# Mutating a minibinder against a Gimesia Roadblock/LC7 protein

The target is a Roadblock/LC7 domain-containing protein from Gimesia.

Target sequence: MMQVIISYELRNHGWAIVSLSDGQTTVERAASGLHDSLLDLAQMALSILSGSSDSTACFLDEPGELQLIVRQNDEKASYEVLWFPDGIRGKTTSRQDSEILLQGVTTGRRIVQQINQVLWKIHEQIEARDYHRRWGKEFPLHEYQRLAEHAEKM

Starting binder sequence: NEFLEKIIKKLQKSLGYELSDEIAKYLSKKGFSEEEIFFIIKAIHFLYRKGKLEEAIKLLKKVINQ

All structures and mutation effects here are inferred from computer predictions, not measured.

## Design 1

What do p.Leu15Pro in a binder loop and p.Lys42Met and p.Phe46Tyr in helix 3 do together?

Predicted binding is far stronger, and this design becomes the running best. Pro15 rests against target Glu62, whose backbone hydrogen bond with Leu15 gives way to a bond with binder Gly16. Met42 keeps lysine's contact with target Leu34, and Tyr46 settles against that leucine, which phenylalanine only grazed. Uncharged packing may suit this hydrophobic spot, but no single mutation can be credited.

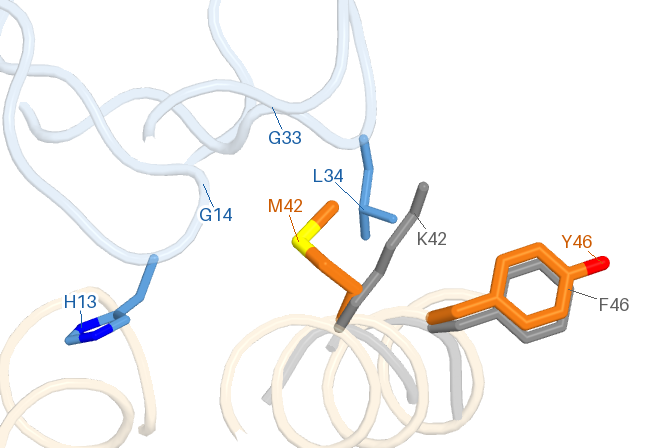
Binder mutations p.Lys42Met and p.Phe46Tyr, with old side chains gray, new ones orange, and target His13, Gly14, Gly33 and Leu34 blue. In every panel, a dashed line is a polar contact in that particular model; only those that persist from model to model count as bonds in the text.

## Design 2

How does the binder fare with p.Pro15Ile, p.His45Glu and p.Tyr48Ile?

It is predicted to bind far more weakly than the running best. Ile15 still touches target Glu62, but both helix 3 positions leave it. Glu45 hydrogen-bonds to target Ser32 instead, and Ile48 also loses tyrosine's contact with target Ile88. Repulsion between the glutamates may contribute.

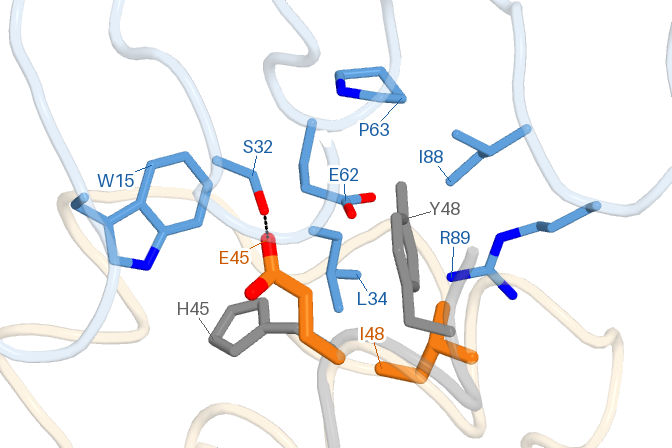
Mutations p.His45Glu and p.Tyr48Ile near target Trp15, Ser32, Glu62 and Ile88.

## Design 3

Is p.His45Phe alone expected to help or hurt?

It is expected to hurt, so His45 stays. Phenylalanine lies against target Trp15 and Glu62 as histidine does, but cannot hydrogen-bond to the glutamate, and binder Gly16 loses its bond there too. The position seems to need a polar ring.

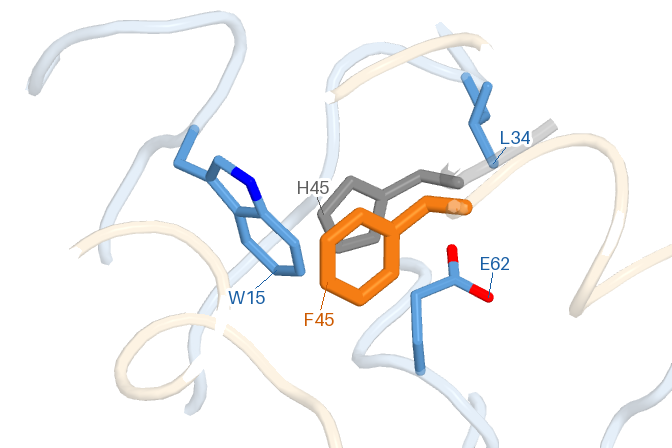
Mutation p.His45Phe beside target Trp15, Leu34 and Glu62.

## Design 4

What follows from p.Asp21Glu in helix 2?

Computed binding goes up, and Glu21 joins the running best. Aspartate has no stable contact with the target, whereas glutamate hydrogen-bonds to target His13. The charge is the same, so the extra methylene probably supplies the necessary reach.

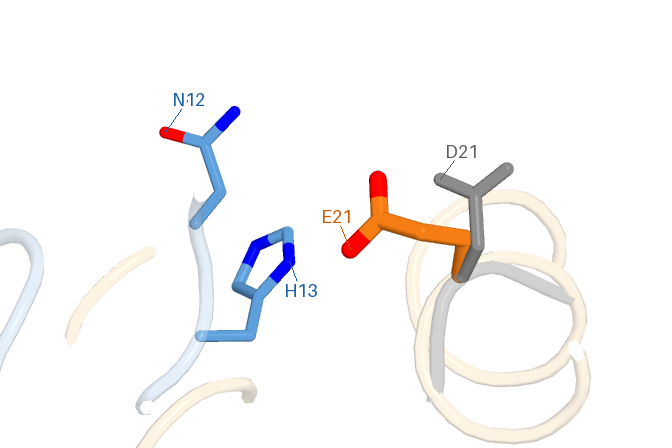
Mutation p.Asp21Glu with target Asn12 and His13.

## Design 5

What happens when the loop mutations p.Ser14Met and p.Gly16Ser accompany p.Arg49Glu in helix 3?

Predicted binding is much weaker, and none is kept. Met14 gains contact with target Pro63, but Ser16 lacks glycine's hydrogen bond to target Glu62. Glu49 loses arginine's bonds to the backbone of target Asp61, Gly64 and Arg89. A negative charge plausibly fits poorly beside this acidic target loop, though its effect is not isolated.

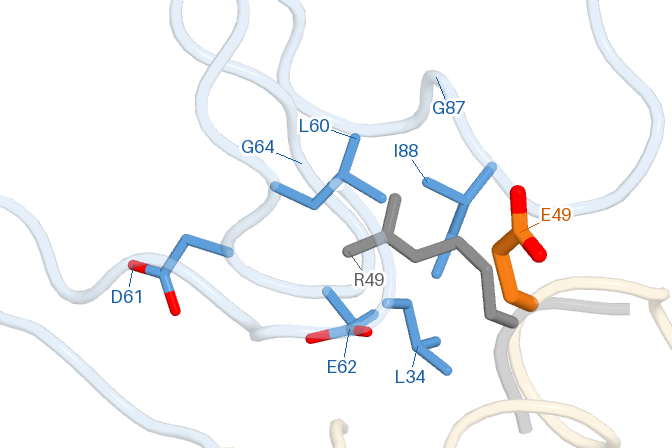
Mutation p.Arg49Glu among target Leu34, Leu60, Asp61, Gly64 and Ile88.

## Design 6

How do p.Tyr17Phe and p.Ser20Val in helix 2, with p.Ala56Leu in helix 4, compare with the running best?

The design is far inferior by the score. Phe17 stays on target Trp15 but trades target Arg11 for Ala30. Val20 loses serine's hydrogen bond and packing with that tryptophan, while position 56 has no lasting target contact either way. The missing hydroxyls are plausible causes.

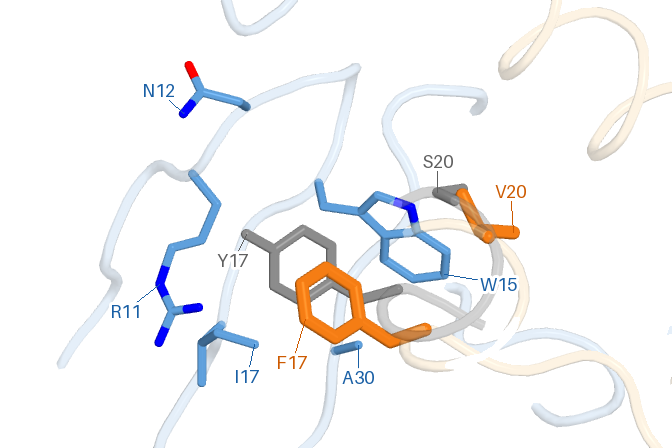
Mutations p.Tyr17Phe and p.Ser20Val near target Arg11, Trp15 and Ala30.

## Design 7

What is the effect of p.Ile41Gly, p.Tyr46Glu and p.Tyr48Gly, all in helix 3?

Computed binding goes down sharply, and the running best stands. Gly41 gives up isoleucine's packing against target His13, and Gly48 gives up tyrosine's against target Glu62 and Ile88. Glu46 still meets target Leu34, but brings charge to a hydrophobic partner. The glycines may also loosen the helix.

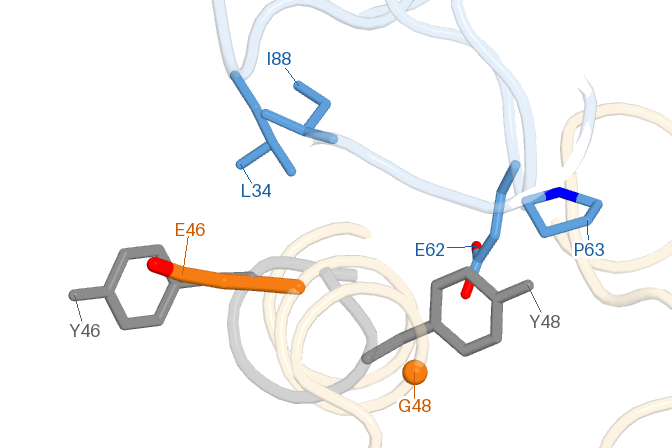
Mutations p.Tyr48Gly and p.Tyr46Glu with target Leu34, Glu62, Pro63 and Ile88.

## Design 8

What does p.Ser20Val do by itself?

The design is predicted to bind much more weakly, so Ser20 remains. Valine touches target Trp15 here but has no hydroxyl to hydrogen-bond with it. Binder Gly16 and Glu21 lose their bonds too, suggesting that the branched side chain disturbs the surrounding fit.

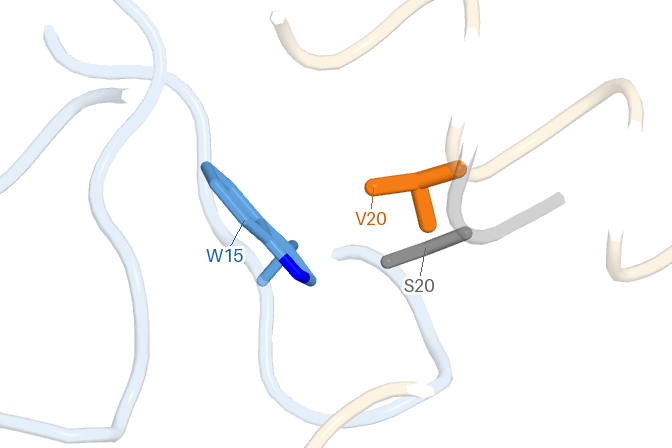
Mutation p.Ser20Val beside target Trp15.

## Design 9

How does exchanging rings with p.Tyr17His turn out?

Predicted binding is far weaker, and tyrosine is retained. Both rings lie against target Arg11 and Trp15, so the local contacts do not explain the drop. Elsewhere, hydrogen bonds from binder Gly16 to target Glu62 and from binder Arg49 to target Arg89 disappear, perhaps reflecting a shifted fit.

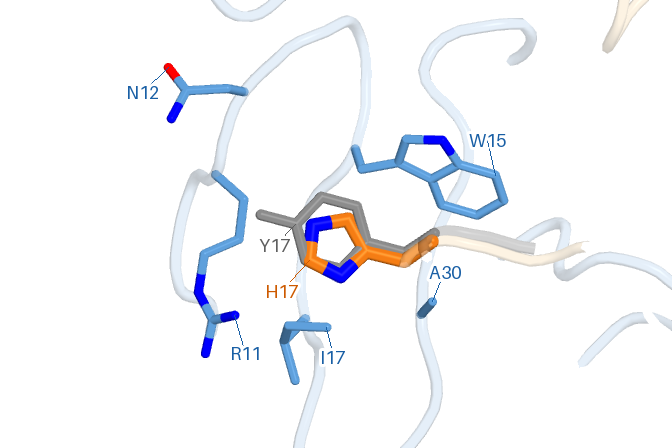
Mutation p.Tyr17His near target Arg11, Trp15 and Ile17.

## Design 10

Which way does p.Ser14Phe, in the loop, move computed binding?

It goes down, leaving the running best unchanged. Serine only brushes target Glu62 and Pro63, and phenylalanine finds no stable partner. Nearby binder Gly16 loses its hydrogen bond, so the added bulk may unsettle the loop.

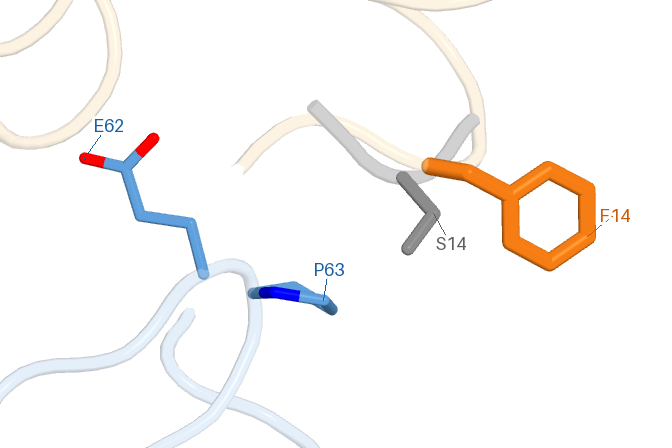
Mutation p.Ser14Phe with target Glu62 and Pro63.

## Design 11

What comes of combining p.Pro15His, p.Ser20Leu and p.Phe38Trp?

Together they are expected to hurt greatly, and all are dropped. His15 adds a hydrogen bond to target Glu62. In helix 3, Trp38 keeps phenylalanine's contacts and adds a bond to the backbone of target Arg134. Leu20, however, loses serine's bond to target Trp15, as valine does, which may help outweigh those gains.

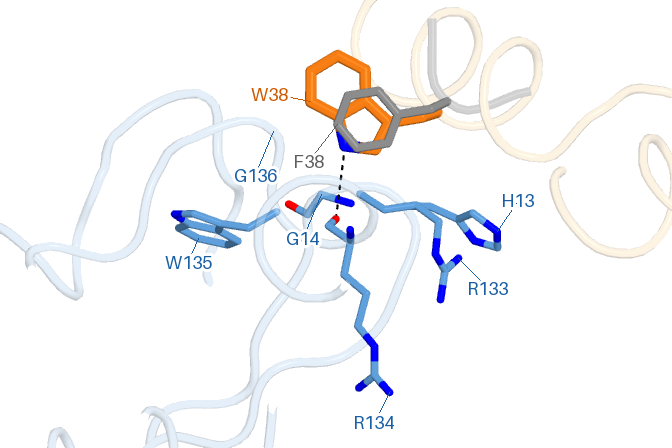
Mutation p.Phe38Trp among target His13, Gly14, Arg134, Trp135 and Gly136.

## Design 12

What does p.His45Phe do now that the binder carries Glu21?

By the score, it is far inferior to the running best. Phenylalanine again preserves packing with target Trp15 and Glu62 while forfeiting histidine's hydrogen bond to the latter. A loss in both backgrounds supports a role for that bond.

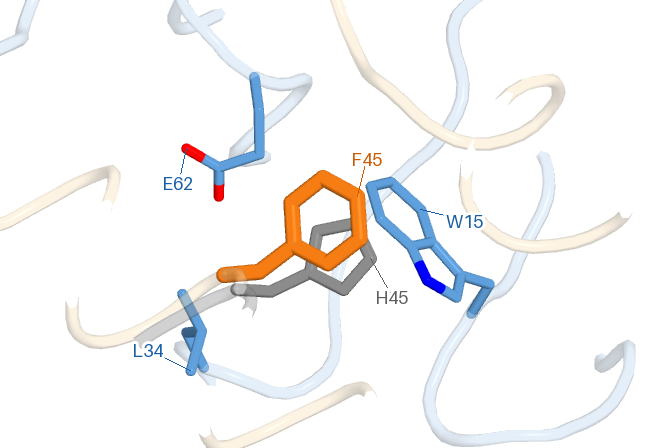
Mutation p.His45Phe with target Trp15, Leu34 and Glu62.

## Design 13

How does p.Lys13Val in helix 1 fare alongside p.Tyr17Ile and p.Tyr48Gln?

Computed binding falls steeply, so none carries forward. Val13 loses lysine's faint touch on target Pro63. Ile17 keeps target Arg11 and Trp15 and adds Ala30, while Gln48 keeps target Glu62 but loses Ile88. Broad tyrosine rings may fit these surfaces better, although the effects cannot be separated.

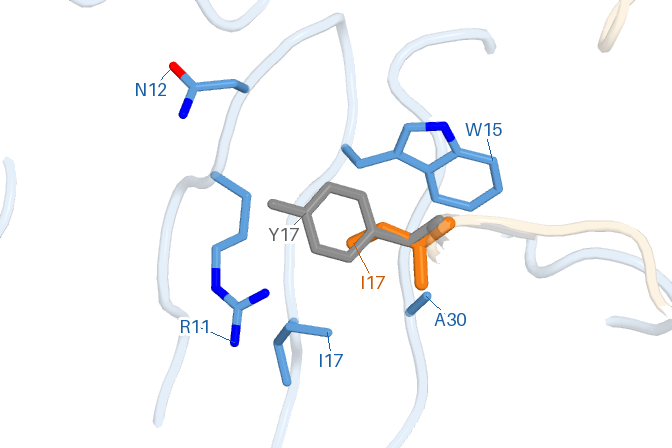
Mutation p.Tyr17Ile near target Arg11, Trp15 and Ala30.

## Design 14

What results from p.Ser14Thr and p.Gly16Leu with the reversion p.Met42Lys?

Predicted binding is much weaker than for the running best. Thr14 makes no stable contact, Leu16 packs against target Trp15 and Glu62 with a backbone bond to the latter, and Lys42 still meets target Leu34. These contacts explain little, but binder Pro15 loses its packing and His45 its hydrogen bond with target Glu62, which may matter more.

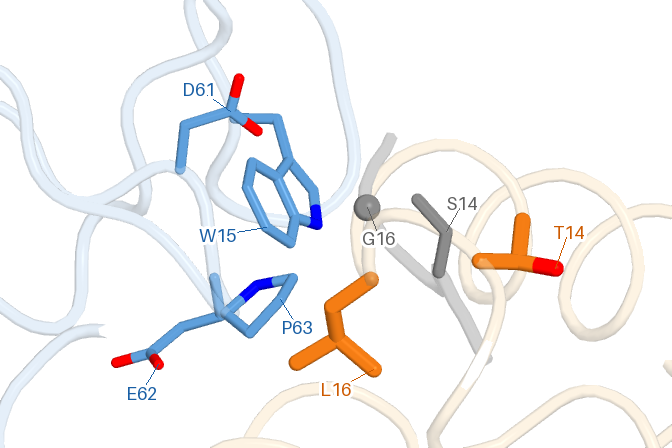
Mutations p.Gly16Leu and p.Ser14Thr beside target Trp15, Asp61, Glu62 and Pro63.

## Design 15

What is expected of p.Gly16Asp alone?

It is expected to hurt considerably, and glycine stays. Aspartate merely skims target Trp15 and Glu62, without glycine's backbone hydrogen bond. Charge repulsion is possible, but the serine and leucine designs also fare poorly, so the loop may need a shape that glycine adopts most easily.

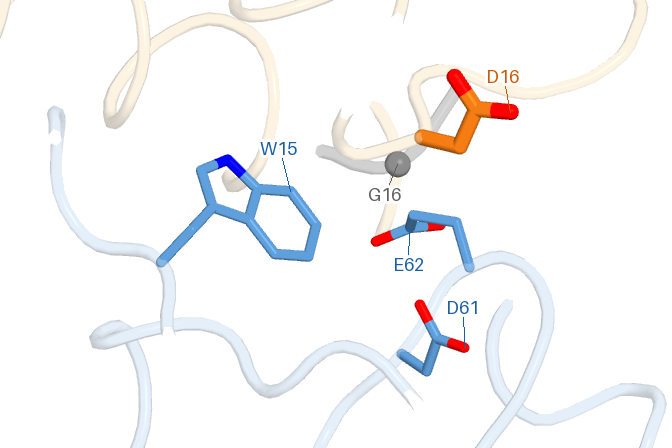
Mutation p.Gly16Asp near target Trp15, Asp61 and Glu62.

## Design 16

Where do p.Tyr17Lys, p.Glu21Asn and p.Tyr48Pro leave the binder?

It is predicted to bind far more weakly, and the mutations are discarded. Lys17 stays on target Trp15 but leaves the like-charged target Arg11. The shorter Asn21 loses the hydrogen bond to target His13. Pro48 loses packing with target Glu62 and Ile88 and may distort helix 3.

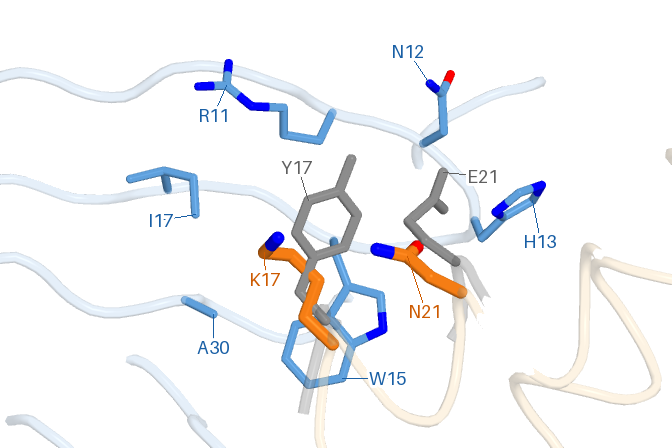
Mutations p.Tyr17Lys and p.Glu21Asn with target Arg11, His13, Trp15, Ile17 and Ala30.

## The overall best

Design 4 is best, carrying p.Leu15Pro, p.Asp21Glu, p.Lys42Met and p.Phe46Tyr. It is predicted to bind far more tightly than the starting binder, with a confidently modelled interface.

Final sequence: NEFLEKIIKKLQKSPGYELSEEIAKYLSKKGFSEEEIFFIIMAIHYLYRKGKLEEAIKLLKKVINQ

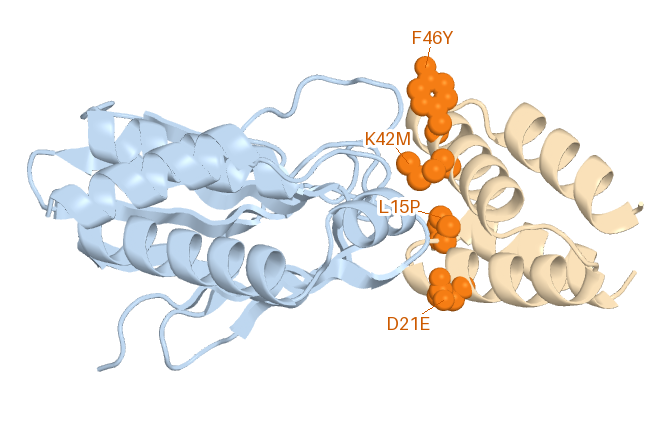
The final complex, with the target pale blue, the binder pale orange and side chains that differ from the start as orange spheres.

## What this target wants

Around target Trp15, the predictions favor binder Tyr17, a small hydrogen-bonding Ser20, and the polar ring of His45, which also bonds to target Glu62. They favor Gly16 for its backbone bond to that glutamate, and Glu21 for its reach to target His13. Single mutations support each of these choices.

Evidence from combined mutations is less direct. It points to binder Pro15 in the loop, Ile41 against target His13, uncharged Met42 and Tyr46 against target Leu34, Tyr48 across target Glu62 and Ile88, and Arg49 bonding to the target's backbone. Binder Ala24, Glu34 and Phe38 also surround target His13, though none is tested alone.

The predictions disfavor bulk at binder positions 14 and 16, nonpolar replacements at 20 and 45, and aspartate at 16. Designs with glutamate at 45, 46 or 49, or with glycine or proline introduced into helix 3, also fare poorly. New contacts are not enough in these models when existing hydrogen bonds to target Trp15 or Glu62 are lost.